The surface this antibody Fv covered on the tail terminator protein was a short helical stretch, rich in aromatic side chains and flanked by loops with both acidic and basic residues. All structures and changes in binding described here were computed, and none was measured in a laboratory.

Target sequence: MTPQIIRTRDELEALDPDTLVAIPRDYGDCDRPRLAGWVRTFYPLGESSPVFPAVVVATGDQVRAARQTLEAADAVD

Starting design: VH: QVQLVESGPALVKPTQTLTLTCSFSGFSLNTKDLGVSWIRQPPGKALEWLALILYDDQKYYSSSLKTRLTISKDTSKSQVVLTMTNMDPVDTATYYCARLAVDYDLEEAWFDLWGRGTLVTVSS VL: QPVLTQPPSASGTPGQRVTISCSGSSSNSGSQSESWYQQVPGTAPKLLIYGKDKRASGVPDRFSGSKSATSASLAISGLQSEDEADYYCAAFDFGSGFTVVFGGGTKLTVL

The two are predicted to dock like this:
Amino acid sequence: MTPQIIRTRDELEALDPDTLVAIPRDYGDCDRPRLAGWVRTFYPLGESSPVFPAVVVATGDQVRAARQTLEAADAVD
Amino acid sequence: QVQLVESGPALVKPTQTLTLTCSFSGFSLNTKDLGVSWIRQPPGKALEWLALILYDDQKYYSSSLKTRLTISKDTSKSQVVLTMTNMDPVDTATYYCARLAVDYDLEEAWFDLWGRGTLVTVSS
Amino acid sequence: QPVLTQPPSASGTPGQRVTISCSGSSSNSGSQSESWYQQVPGTAPKLLIYGKDKRASGVPDRFSGSKSATSASLAISGLQSEDEADYYCAAFDFGSGFTVVFGGGTKLTVL
Repeated sequence: MTPQIIRTRDELEALDPDTLVAIPRDYGDCDRPRLAGWVRTFYPLGESSPVFPAVVVATGDQVRAARQTLEAADAVD
Repeated sequence: QVQLVESGPALVKPTQTLTLTCSFSGFSLNTKDLGVSWIRQPPGKALEWLALILYDDQKYYSSSLKTRLTISKDTSKSQVVLTMTNMDPVDTATYYCARLAVDYDLEEAWFDLWGRGTLVTVSS
Repeated sequence: QPVLTQPPSASGTPGQRVTISCSGSSSNSGSQSESWYQQVPGTAPKLLIYGKDKRASGVPDRFSGSKSATSASLAISGLQSEDEADYYCAAFDFGSGFTVVFGGGTKLTVL
């Protein structure tokens, strides 16, 4: 399954804000994953934005499930 | 040296439009790490966020008030302006402007500097 | 929109440690950036803690912040009479529609 590629402001803004995205770096590398909600709020998103192309690493549902699992583990002990 | 100062009317009648100006000095709104926000506080009550404007003219509003609010900036005058329509006595509050700081490495944002506030009374 | 719940009041005697809690009313709806503000009556709020646990410039190290999954805490050790003020937590929520929410505030009395 190929990761979803995000190429435009509209695509980014349509994501679940808890989605984790990787944004490009030099030499075909990427930065650590960041929340889509954070990126669309504070990063420049004009035509030549360095945010694009971004790649989805985890869905919002996956991120929320992980947070709930960690919260439940903390509460038990 | 670095400061924000709110200005506007102290008294507004119900249904009128409030216009508040935040005049700031010692910094500029031309970098992605700063913004300006409006927050209000009714007498004896909690702080309530109203609006935010960023360097690139991105604007965000309180969802409950967004149909009544307009935020804008004039970078040549170092000013941010808030307009709030259809004022009501429940809108009586001290209105603050505050500087937003953003750290992109930490993914954190906070209000690092506040104006002294201006009391706006809405009375018929 | 998330709700941040603080106790309406707290108290302590000079030298004691006081903790003020700030808890969300809903499950984790997205990454949040939390900060704490001190408001001496009749004055504007002043930043104390940002980024969960970082002290603003000029804030004594007896003020500390911490966070768990659904709540944040402000601790004041070595309580002093000048610490008598209102304390607000705030959260920047990067979820749907981006928002900033303040807690209801805690009035701290130094006995």

Binder residues are marked HC (heavy chain) or LC (light chain) and numbered sequentially along each chain. Unmarked residues belong to the target.

## Variant 1

The predicted effect of HC Q58R + LC F94Y + LC S96Y was stronger binding. In CDR-H2, HC Gln58 had hydrogen-bonded to the backbone of Thr41. Arginine, longer and richer in donors, reached the backbone from Arg40 through Tyr43, plausibly suiting the carbonyls exposed where a helix ends. In CDR-L3, LC Tyr94 traded contact with Gly37 for Thr41, and LC Tyr96 packed against Pro17, which serine had only grazed. This became the working design.

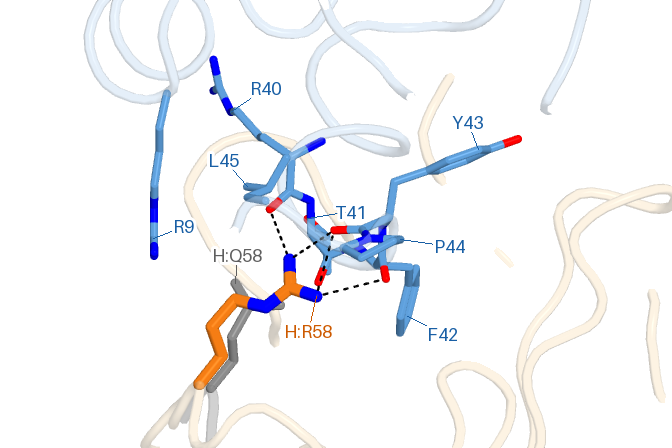
HC Q58R beside Arg40 through Leu45, with the old side chain gray, the new one orange and target residues blue. Dashes in these pictures mark polar contacts in a single prediction; the text goes by what most predictions agree on, which may be fewer bonds.

## Variant 2

Predicted binding strength for HC R58Q + HC L106N + HC E107L seemed far lower than for the working design. HC Gln58 kept backbone bonds only to Thr41 and Tyr43. In CDR-H3, HC Leu107 still lay against Arg34 and Trp38 but could not form glutamate's salt bridge to Arg34. Either polar loss could have mattered, whereas HC position 106 had no stable contact before or after.

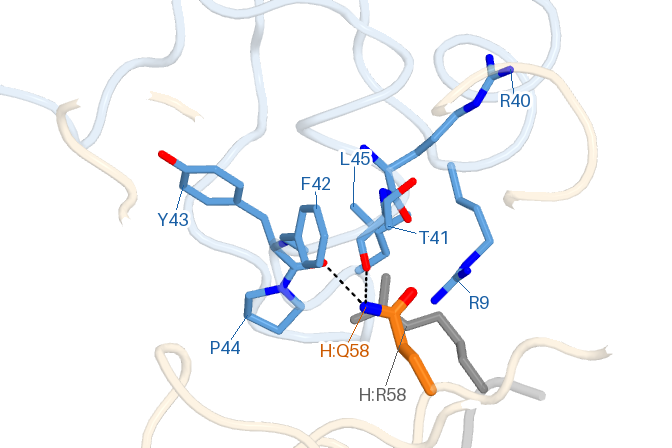
HC R58Q with Arg9 and Arg40 through Leu45.

## Variant 3

Carrying HC K32T + HC Y104W + HC A109Y, the modelled complex appeared much less stable than the working design. HC Thr32 lost lysine's contact with Tyr27. HC Trp104 still packed on Phe42 and Tyr43, but tyrosine's hydrogen bonds to Arg34 and the Phe42 backbone disappeared. New packing between HC Tyr109 and Trp38 apparently did not compensate.

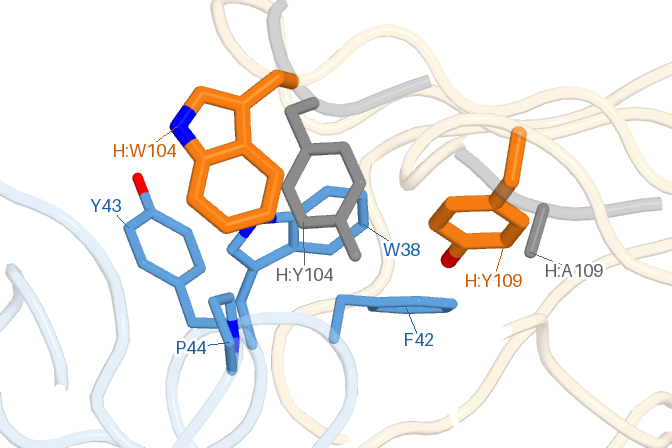
HC Y104W + HC A109Y with Trp38, Phe42, Tyr43 and Pro44.

## Variant 4

HC V102P + HC Y104R + HC L106E + LC Y96L gave a binder predicted to be looser than the working design. HC Pro102 preserved valine's contacts, HC Arg104 retained tyrosine's hydrogen bonds, and HC Glu106 merely brushed Arg32. However, LC Leu96 let go of Pro17, and the salt bridges from HC Asp105 to Arg32 and HC Glu107 to Arg34 vanished, which may explain the decline.

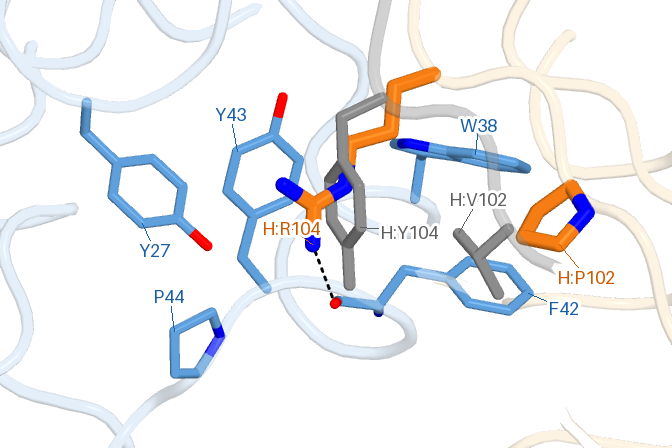
HC Y104R + HC V102P with Tyr27, Trp38, Phe42 and Tyr43.

## Variant 5

If HC Y55F + HC V102I + HC D105N + HC A109V were made, binding would be expected to improve. HC Phe55 settled against Pro44, which tyrosine had scarcely reached. HC Val109 joined HC Ile102 on Trp38 and Phe42, suggesting that modestly larger hydrophobic groups filled this aromatic patch better. HC Asn105 gave up aspartate's salt bridge to Arg32 but kept its backbone hydrogen bond. All four substitutions entered the working design.

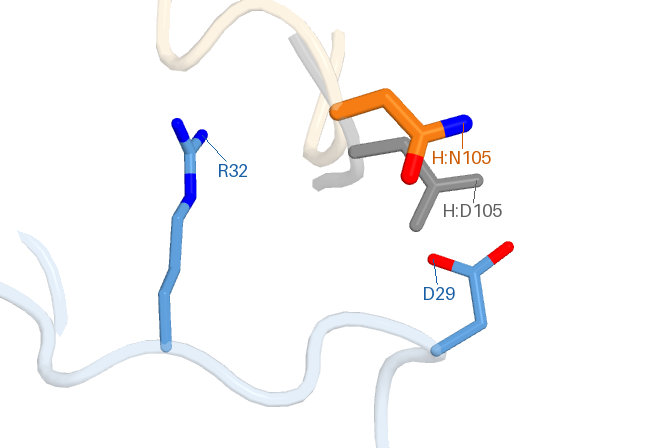
HC D105N with Asp29 and Arg32.

## Variant 6

The predicted effect of HC R58K + HC E107Q + LC Q32Y + LC Y94F was much weaker binding. No reliable pose emerged, so new contacts could not be read. The substitutions removed the arginine that bonded to the target backbone, the charge that paired with Arg32 and Arg34, and the hydroxyl of LC Tyr94, but their separate costs remained unknown.

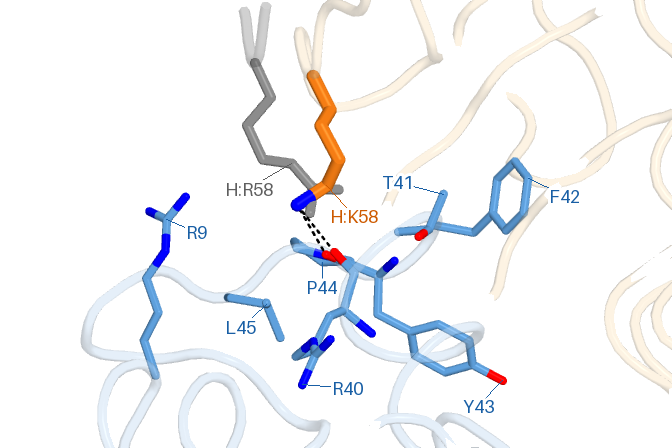
HC R58K with Arg9 and Arg40 through Leu45.

## Variant 7

Predicted binding strength for HC L100F + LC G30S + LC S31V seemed lower than for the working design. HC Phe100 gained packing on Phe42, and LC Ser30, like glycine, hydrogen-bonded to Asp18. LC Val31 lost serine's glancing contacts, while LC Asn28 lost its bond to Arg67. CDR-L1 may have fitted less well with the larger residues.

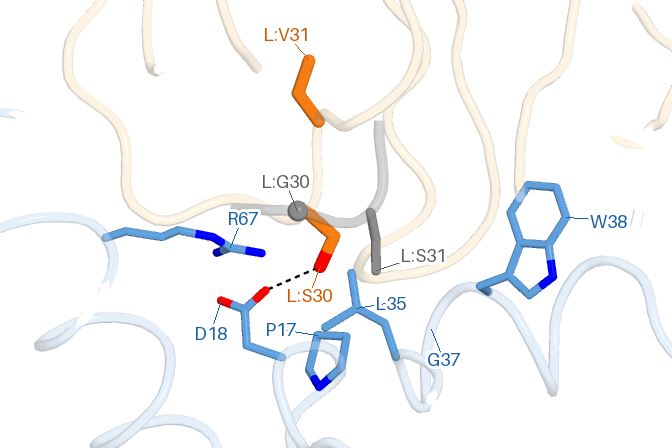
LC G30S + LC S31V with Pro17, Asp18, Leu35 and Arg67.

## Variant 8

Carrying HC L54K + HC R58Y + HC Y104R + LC G95E, the modelled complex appeared about as stable as the working design. HC Tyr58 abandoned the backbone bonds and leaned on Arg9, while HC Lys54 picked up a bond to the Thr41 backbone and packed on Phe42. HC Arg104 kept tyrosine's hydrogen bonds with less packing, and LC Glu95 added contact with Pro17. Gains perhaps offset losses, and the working design stayed unchanged.

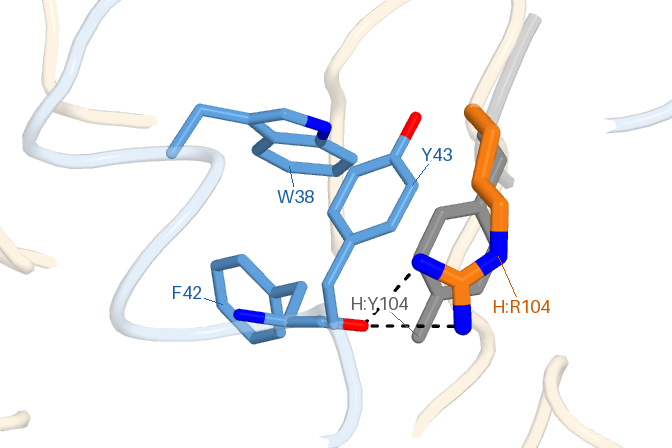
HC Y104R with Trp38, Phe42 and Tyr43.

## Variant 9

LC S29N + LC S31D + LC Y96A gave a binder predicted to be looser than the working design. The new CDR-L1 side chains only skimmed Asp18 and Arg67, and LC Asn28 again lost its bond to Arg67. LC Ala96 no longer reached Pro17, removing a ring-against-proline contact that had plausibly helped.

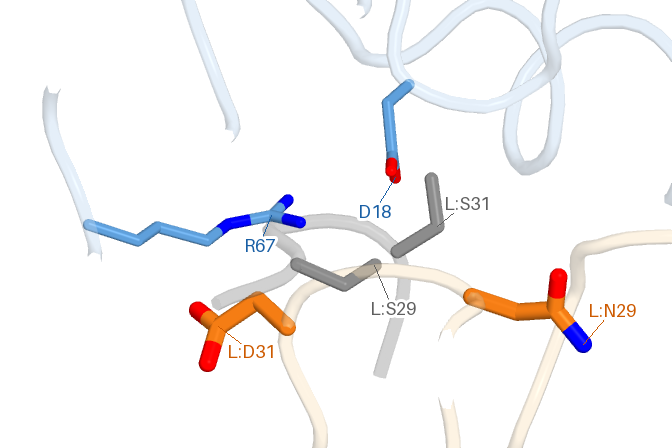
LC S31D + LC S29N with Asp18 and Arg67, the old binder laid onto the new pose.

## Variant 10

If HC Y60T + HC I102R + LC G30R + LC Y96V were made, binding would be expected to suffer severely. HC Thr60 lost tyrosine's bond to the Thr41 backbone, and LC Val96 lost Pro17. HC Arg102 left Phe42 and sat near Arg34, while LC Arg30 approached Arg67. Repulsion between like charges probably added to the cost.

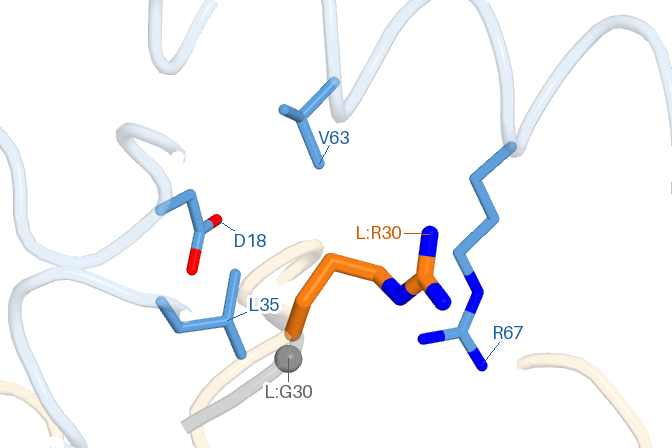
LC G30R with Asp18, Leu35, Val63 and Arg67.

## Variant 11

The predicted effect of HC D56S + LC E34M + LC F92L was stronger binding. HC Ser56 packed against Pro44, which aspartate had hardly touched, perhaps because a neutral group sat more easily beside proline. Neither LC position contacted the target consistently, before or after. HC Leu54 regained Phe42 and HC Tyr60 regained packing on Thr41, but HC Arg58 lost its bonds to both, so contacts explained the gain only partly. This became the working design.

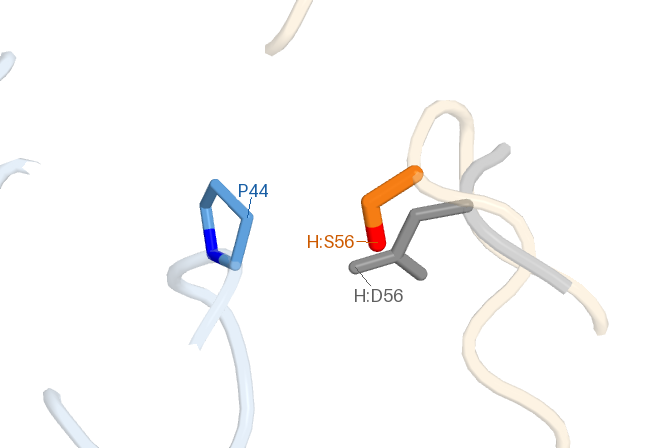
HC D56S with Pro44.

## Variant 12

Predicted binding strength for HC I102T + HC Y104W + LC G30H + LC F98M seemed lower than for the working design. The smaller, polar HC Thr102 largely withdrew from Trp38 and Phe42. HC Trp104 packed broadly but again lacked the bond to the Phe42 backbone, and LC Met98 lost Thr41. These losses apparently outweighed the closer fit of LC His30 against Asp18, Leu35, Val63 and Arg67.

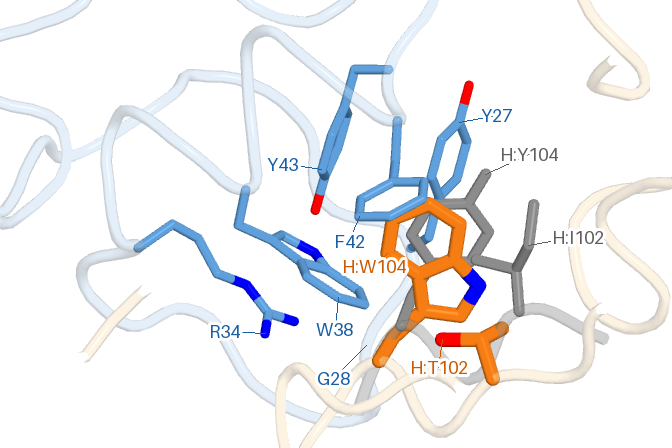
HC Y104W + HC I102T with Tyr27, Arg34, Trp38, Phe42 and Tyr43.

## Variant 13

Carrying HC L54F + HC Y104E + HC E107D + LC G95R, the modelled complex appeared much less stable than the working design. HC Phe54 stayed on Phe42, HC Asp107 kept its salt bridges, and LC Arg95 added contact with Pro17. HC Glu104 paired with Arg34 but surrendered tyrosine's packing on Tyr27, Trp38 and Tyr43. Extra charge seemed a poor replacement for that aromatic contact.

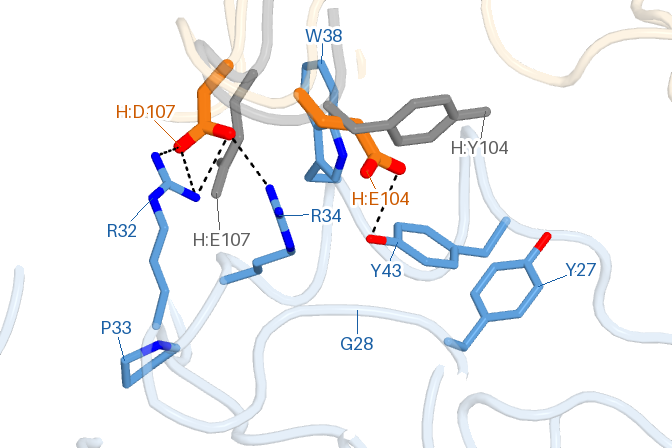
HC Y104E + HC E107D with Tyr27, Arg32, Arg34, Trp38 and Tyr43.

## Variant 14

HC R58Q + HC L100Y + HC Y104R + LC Y94A gave a binder predicted to be far looser than the working design. HC Tyr100 gained Phe42, but HC Gln58 bonded only to Thr41, and HC Arg104 lost Trp38, Phe42 and Tyr43. LC Ala94 retained just Thr41 where tyrosine had also covered Gly37, Trp38 and Phe42. Uncovering the aromatic patch was a probable cause.

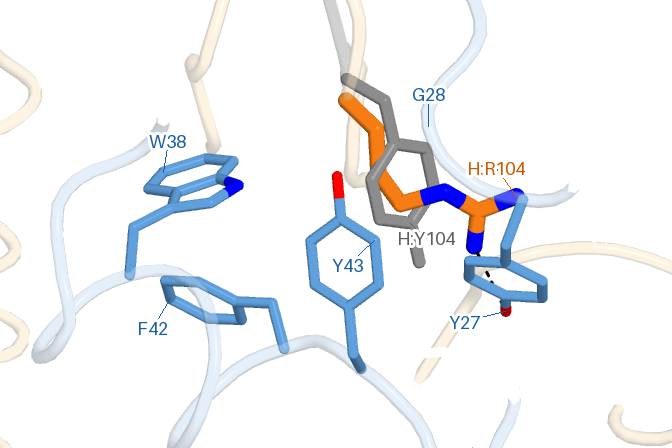
HC Y104R with Tyr27, Trp38, Phe42 and Tyr43.

## Variant 15

If HC Y60E + HC Y104F + LC Y94M + LC F98Y were made, binding would be expected to be badly compromised. HC Glu60 lost the bond to the Thr41 backbone, and HC Phe104, lacking a hydroxyl, lost the one to Phe42. LC Met94 and LC Tyr98 both came off Phe42. The whole pose shifted, making individual effects hard to separate.

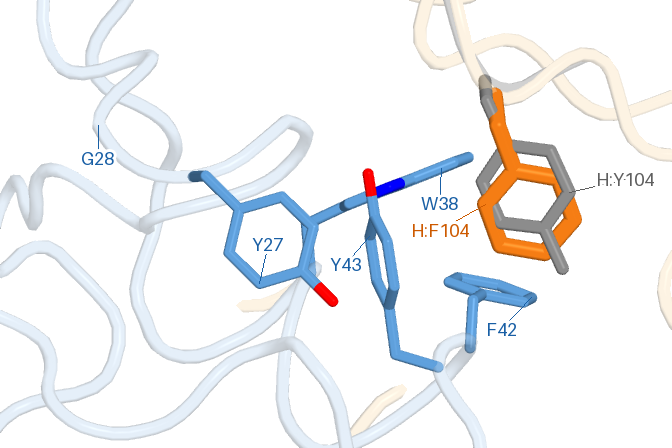
HC Y104F with Tyr27, Trp38, Phe42 and Tyr43.

## Variant 16

The predicted effect of HC R58K + HC N105D + HC E108L + LC G97T was much weaker binding. HC Lys58 still bonded to the target backbone but lost Leu45. HC Asp105 lost asparagine's contacts with Gly28 and Asp29, possibly repelled by the latter. HC Leu108 and LC Thr97 made little or no contact, and these changes only partly explained so large a drop.

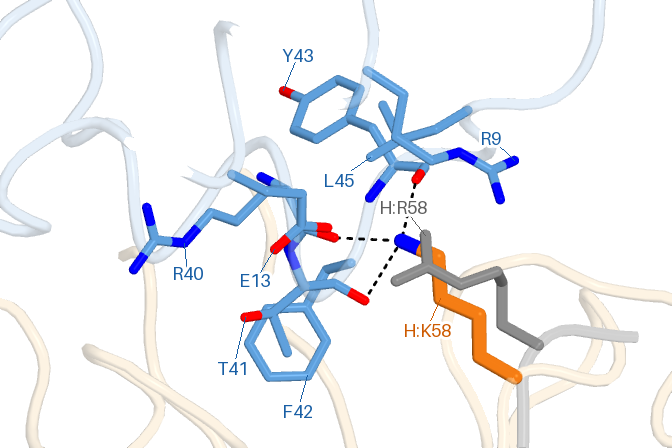
HC R58K with Arg9, Arg40, Thr41, Tyr43 and Leu45.

## What the target wanted

The best design was variant 11, which also carried the substitutions of variants 1 and 5. It had a confidently modelled interface and was predicted to bind far better than the starting design.

Final design: VH: QVQLVESGPALVKPTQTLTLTCSFSGFSLNTKDLGVSWIRQPPGKALEWLALILFSDRKYYSSSLKTRLTISKDTSKSQVVLTMTNMDPVDTATYYCARLAIDYNLEEVWFDLWGRGTLVTVSS VL: QPVLTQPPSASGTPGQRVTISCSGSSSNSGSQSMSWYQQVPGTAPKLLIYGKDKRASGVPDRFSGSKSATSASLAISGLQSEDEADYYCAALDYGYGFTVVFGGGTKLTVL

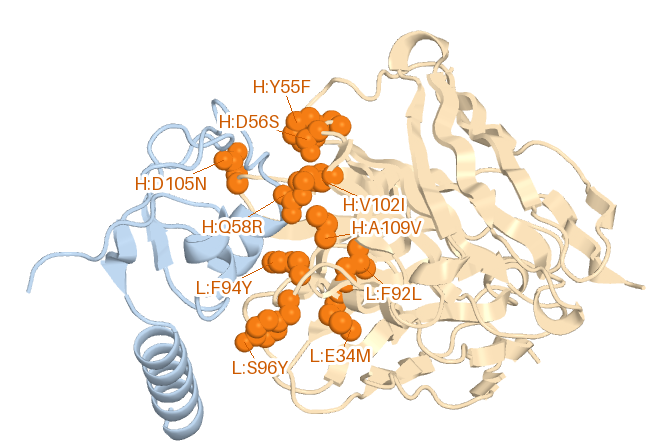
The whole final complex, with the target pale blue, the binder pale orange and side chains that differ from the start as orange spheres.

Because substitutions came in groups, each preference was an inference. The predictions favored covering Trp38 and Phe42 with medium hydrophobic side chains at HC 102 and 109 and aromatic rings at LC 94 and 98. They favored hydrogen-bond donors facing the backbone from Arg40 to Tyr43, namely HC Arg58, HC Tyr60 and HC Tyr104, although one combination replaced the first and last without evident cost. Around this core, they favored HC Glu107 facing Arg32 and Arg34, neutral HC Asn105 beside Asp29, HC Phe55 and HC Ser56 on Pro44, and LC Tyr96 on Pro17.

The predictions disfavored combinations that put positive charge near Arg34 or Arg67, removed the charge at HC 107, made HC 102 polar, stripped the rings from CDR-L3, or enlarged the small residues of CDR-L1.